# Antibody substitutions against a DUF465 domain-containing protein

The target is a DUF465 domain-containing protein from Alphaproteobacteria.

Target sequence: MGLNGIVERLDKYQKRVASGRAEKIKPHHIQKAIEKLTAKEVELVAELAGVTKPSKRLRFEEKISMIQKQVERAKWLAQQI

Starting antibody Fv, numbered sequentially along its heavy (H:) and light (L:) chains: VH: EVKLEESGGGLVQPGGSMKLSCVASGITISESATSWVRQSPEKGLEWVAEIRKFLGRDATHYAASVKGRFTISRDDSKSSVYLQMNNLRPEDTGIYYCTTNGPYFGYMSYWGQGTSLTVSS VL: DIVLTQSPASLAVSLGQRATISCRASESVSFLGMQYFNWFQQRPGQPPKLLIYAASWLASGVPARFSGSGSGTDFSLNIHPMEEDDTAMYFCQQDMTFLLTFGGGTKLEIK

Nothing here was measured in an experiment; all structures and effects on binding are computational predictions.

## H:Leu55Trp

What does a larger side chain do at this CDR-H2 position? The variant ranks level with its parent, the best design so far, which is kept. Leucine touches target Ile64, whereas tryptophan reaches Glu41, Val42 and Val45 and hydrogen-bonds to Glu41. (Unprefixed residues are the target's.) Meanwhile H:Arg52 and H:Phe54 lose hold of Ser65, so gains and losses may cancel.

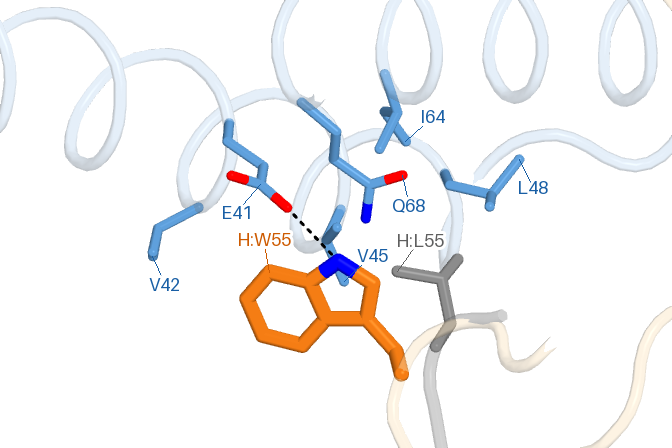
H:Leu55Trp near target Glu41, Val42, Val45 and Ile64, with the old side chain gray, the new one orange and target residues blue. Only one of the repeated predictions is pictured each time, with dashes for its possible hydrogen bonds; the discussion ignores those that don't recur across predictions.

## L:Leu32Arg + L:Phe98Val

What happens with a charge in CDR-L1 and a smaller side chain in CDR-L3? The pair scores far below the parent and is dropped. Originally, L:Leu32 meets Leu3, while L:Phe98 lies against Leu58, Glu61, Glu62 and Ser65. The variant cannot be placed reliably on the target. Both substitutions plausibly sacrifice nonpolar contact, but their effects cannot be separated.

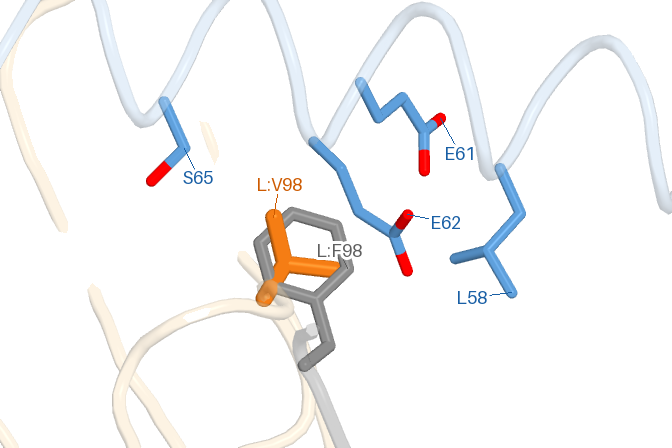
L:Phe98Val beside target Leu58, Glu61, Glu62 and Ser65.

## H:Phe54Tyr

Does a hydroxyl suit this CDR-H2 ring? The variant is predicted to bind worse, so phenylalanine stays. The original ring rests against Glu61, Ile64 and Ser65; tyrosine keeps Ile64 but otherwise meets Val45 and Gln68. H:Arg52 loses its hydrogen bond to Ser65, and H:Leu55 trades Ile64 for Val45. Accommodating the hydroxyl seems to disturb the loop's fit.

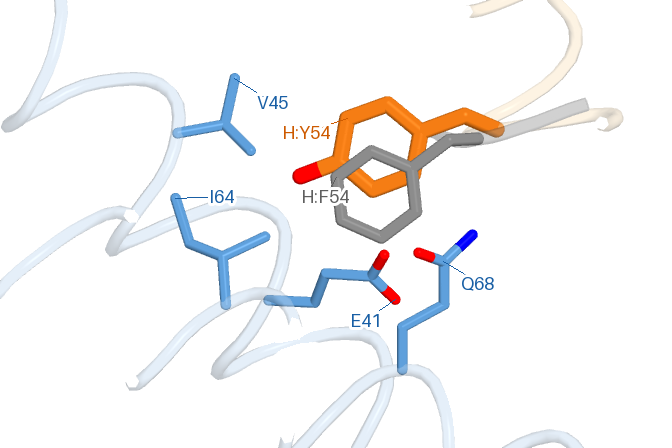
H:Phe54Tyr near target Val45, Ile64 and Gln68, with the old binder laid onto the new pose.

## H:Phe54Arg

With a target glutamate nearby, how does arginine fare here? It ranks lower than the parent and is discarded. Arginine only grazes Glu61, Ile64 and Gln68, and the neighboring H:Arg52–Ser65 and H:Leu55–Ile64 contacts disappear. A flexible, charged chain apparently covers this stretch of helix less well than a flat ring.

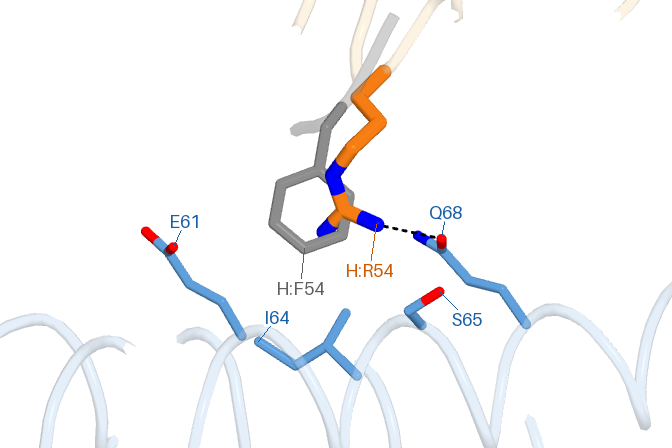
H:Phe54Arg beside target Glu61, Ile64, Ser65 and Gln68.

## H:Phe105Tyr + L:Phe98His

What if phenylalanines in CDR-H3 and CDR-L3 both become more polar? This variant comes out far behind in the prediction and is set aside. H:Tyr105 adds Arg73 to the existing Trp76 contact. L:His98 keeps its contact and backbone hydrogen bond with Glu62 but gives up Leu58, Glu61 and Ser65, and CDR-H2 loosens too. The reduced coverage may matter, though neither substitution is isolated here.

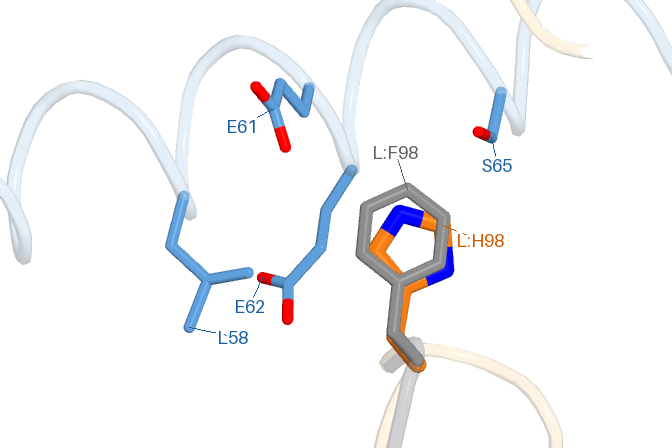
L:Phe98His with target Leu58, Glu61, Glu62 and Ser65.

## L:Phe98Arg

Can arginine replace the ring next to the target's glutamates? The substitution is predicted to destabilize the complex, and the parent stands. Arginine touches Leu58 and hydrogen-bonds to Ser65, but no salt bridge appears. The contacts with Glu61 and Glu62 vanish, including the backbone hydrogen bond. Shape seems to count for more here than opposite charge.

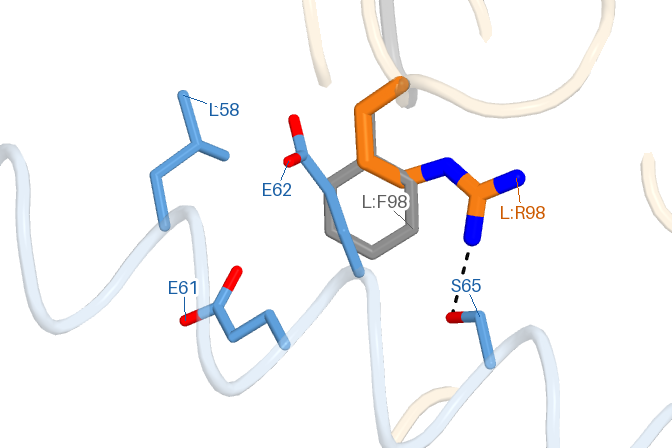
L:Phe98Arg among target Leu58, Glu61, Glu62 and Ser65.

## H:Arg52His

How much does this CDR-H2 arginine matter? Histidine scores about the same, leaving the parent in place. The hydrogen bond to Ser65 goes, and the shorter side chain finds no lasting partner. Elsewhere, H:Leu55 leaves Ile64, H:Phe105 leaves Trp76, and L:Met34 swaps Gln70 for Val7. Losing the Ser65 bond is therefore unlikely, by itself, to explain the earlier setbacks.

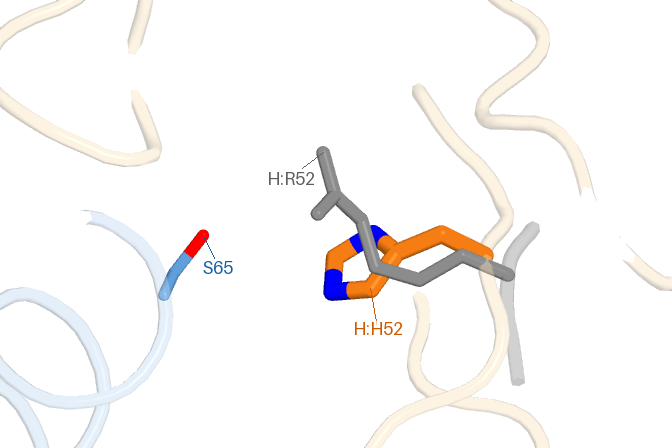
H:Arg52His next to target Ser65.

## L:Trp57Phe

What does a smaller aromatic do in CDR-L2? It ranks higher, and this variant becomes the parent. Phenylalanine preserves tryptophan's contacts with Gln14 and Lys15 and adds Asp11. The compact ring may settle more easily against the nonpolar portions of these polar side chains.

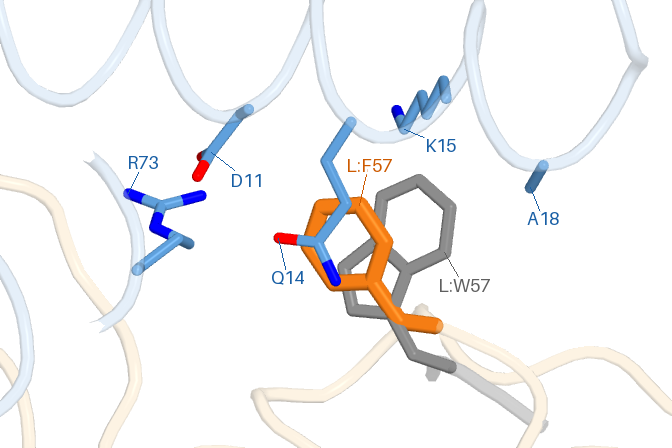
L:Trp57Phe beside target Asp11, Gln14 and Lys15.

## H:Phe54Ala

And if the CDR-H2 ring is removed altogether? Predicted binding is far worse, so the parent is retained. Alanine makes no persistent contact where phenylalanine covered Glu61, Ile64 and Ser65. The antibody shifts, and H:Arg52 exchanges Ser65 for a salt bridge with Glu72. This suggests that the ring helps set the antibody's position.

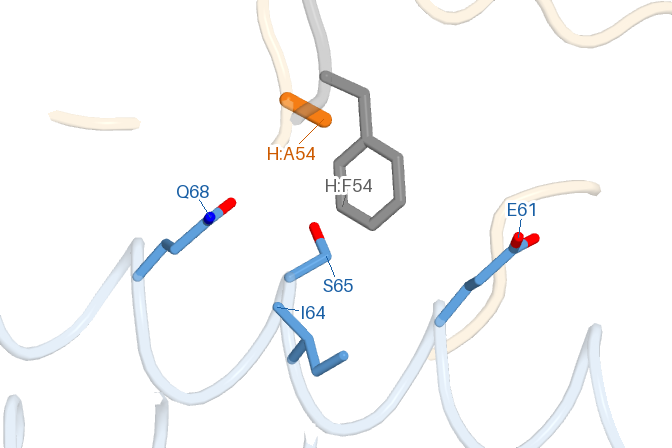
H:Phe54Ala with target Glu61, Ile64, Ser65 and Gln68.

## L:Phe31Tyr

How is a hydroxyl received on this CDR-L1 ring? The variant comes out ahead in the prediction and takes over as parent, carrying L:Phe57 with it. Both rings lie against Lys63, Met66 and Ile67, so the contacts do not explain the gain. Tyrosine may preserve the nonpolar fit while offering water a more polar edge.

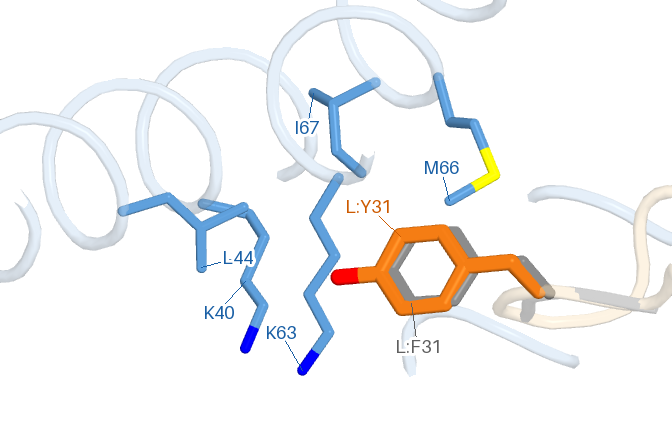
L:Phe31Tyr near target Lys63, Met66 and Ile67.

## H:Phe54Tyr

Does this CDR-H2 substitution behave differently with the updated light chain? It scores far below the current parent and is again dropped. Tyrosine holds Glu61 and Ile64 but loses Ser65. The H:Arg52–Ser65 and H:Leu55–Ile64 contacts go, as does the parent's salt bridge between H:Arg57 and Glu61. Once more, the hydroxyl appears to unsettle the surrounding loop.

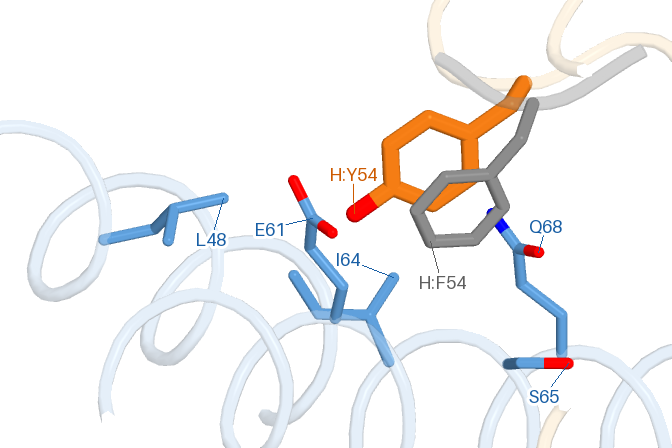
H:Phe54Tyr beside target Glu61, Ile64 and Ser65.

## H:Leu55Ile + L:Tyr31Asp

What comes of pairing a leucine isomer in CDR-H2 with an acid in CDR-L1? The combination ranks far lower and is not kept. No dependable binding arrangement emerges. In the parent, H:Leu55 touches Ile64 and L:Tyr31 covers Lys63, Met66 and Ile67. A short, charged aspartate should suit Met66 and Ile67 poorly, but isoleucine's different branching could also contribute.

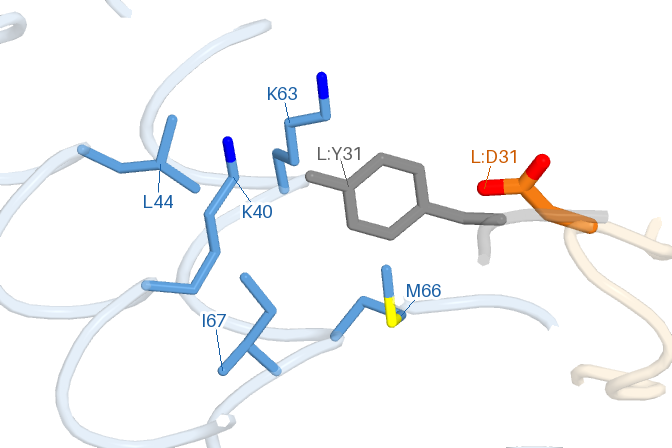
L:Tyr31Asp near target Lys63, Met66 and Ile67.

## H:Phe105Tyr

What does this CDR-H3 substitution do on its own? It is predicted to bind worse, so the parent carries on. Phenylalanine now touches Glu72, Arg73 and Trp76, while tyrosine retains only Trp76. New contacts from H:Tyr104 to Trp76 and from L:Asp95 to Lys69 accompany the change. The enlarged ring may fit less comfortably here.

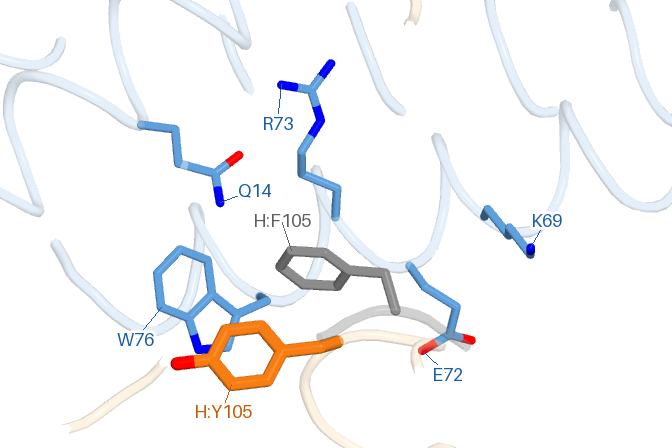
H:Phe105Tyr with target Glu72, Arg73 and Trp76.

## L:Thr97Tyr + L:Phe98His

How does CDR-L3 respond when adjacent residues change together? The variant falls far behind in the prediction and is discarded. Its placement on the target is too uncertain to assign contacts. Threonine had touched Glu62, beside the phenylalanine spanning Leu58 to Ser65. Added bulk at L:97, a smaller polar ring at L:98, or both could be responsible.

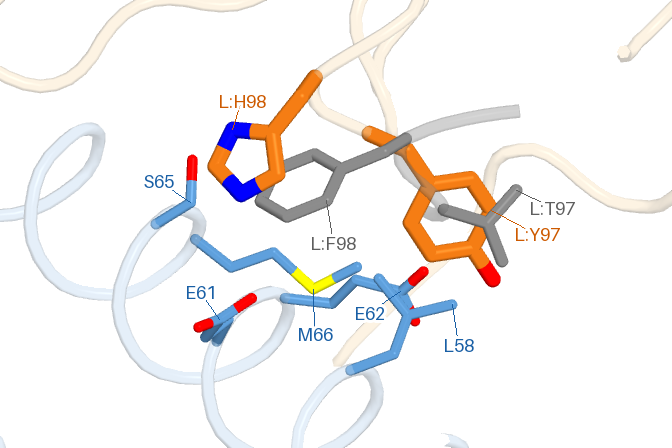
L:Thr97Tyr + L:Phe98His near target Leu58, Glu61, Glu62 and Ser65.

## H:Phe105Pro + L:Met34Tyr

What if CDR-H3 gives up an aromatic ring while CDR-L1 acquires one? The pair is predicted to stabilize the complex, and both substitutions are kept. L:Tyr34 adds Lys69 to methionine's contacts with Gln70 and Arg73. H:Pro105 retains only Trp76, but neighboring H:Tyr104 gains contact with Glu72 and Gln14, hydrogen-bonding to the latter.

Tyrosine at H:105 also kept only Trp76, so that pattern alone cannot decide the outcome. Proline may shape the loop favorably, and L:Tyr34 may offer a broader surface, but neither can be credited separately.

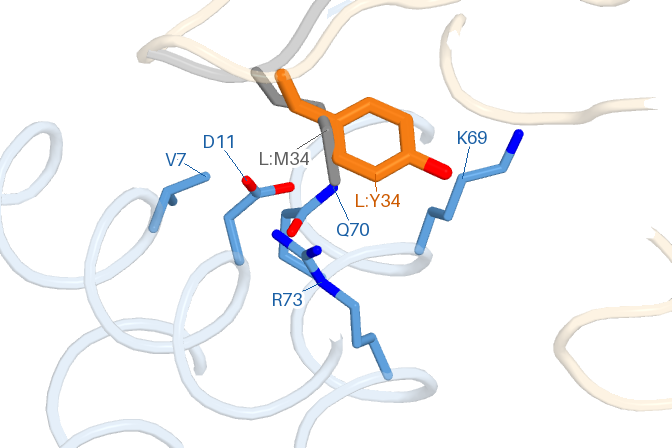
L:Met34Tyr beside target Lys69, Gln70 and Arg73.

## What the predictions favor

The best design combines H:Phe105Pro + L:Phe31Tyr + L:Met34Tyr + L:Trp57Phe. It ranks far higher than the starting antibody, with a confidently modelled interface.

Final sequence: VH: EVKLEESGGGLVQPGGSMKLSCVASGITISESATSWVRQSPEKGLEWVAEIRKFLGRDATHYAASVKGRFTISRDDSKSSVYLQMNNLRPEDTGIYYCTTNGPYPGYMSYWGQGTSLTVSS VL: DIVLTQSPASLAVSLGQRATISCRASESVSYLGYQYFNWFQQRPGQPPKLLIYAASFLASGVPARFSGSGSGTDFSLNIHPMEEDDTAMYFCQQDMTFLLTFGGGTKLEIK

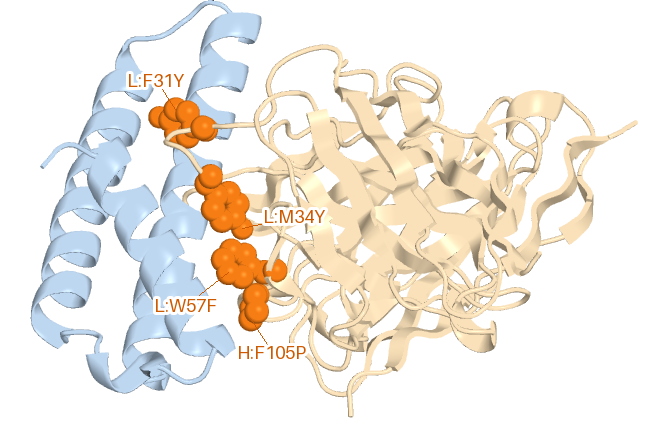
The final complex, with the target pale blue, the binder pale orange and side chains that differ from the start as orange spheres.

The predictions favor aromatic rings laid along the target's helical surface from Leu58 to Trp76. Phenylalanine is preferred at H:54, over Glu61, Ile64 and Ser65, and at L:98, over Leu58, Glu61, Glu62 and Ser65. Tyrosine suits L:31, against Met66 and Ile67, while phenylalanine does better than tryptophan at L:57, against Gln14 and Lys15. L:Tyr34 and H:Pro105 are supported as a pair, with H:Tyr104 bridging Gln14 and the region from Lys69 to Trp76.

Polar contacts complete the modelled interface, although these residues were never substituted. L:Asp95 forms a salt bridge with Lys69, and H:Arg57 with Glu61. L:Tyr36 hydrogen-bonds to Gln70 and the Met66 backbone, L:Tyr53 to Gln14, and H:Tyr107 to Glu72. H:52 and H:55 appear more tolerant, accepting histidine and tryptophan respectively without benefit.

The predictions argue against shrinking H:Phe54, adding a hydroxyl at H:54 or H:105, and replacing H:Phe54 or L:Phe98 with arginine simply because glutamates lie nearby. They also give reason for caution with valine or histidine at L:98 and charges at L:31 or L:32, though these were tested only in combinations.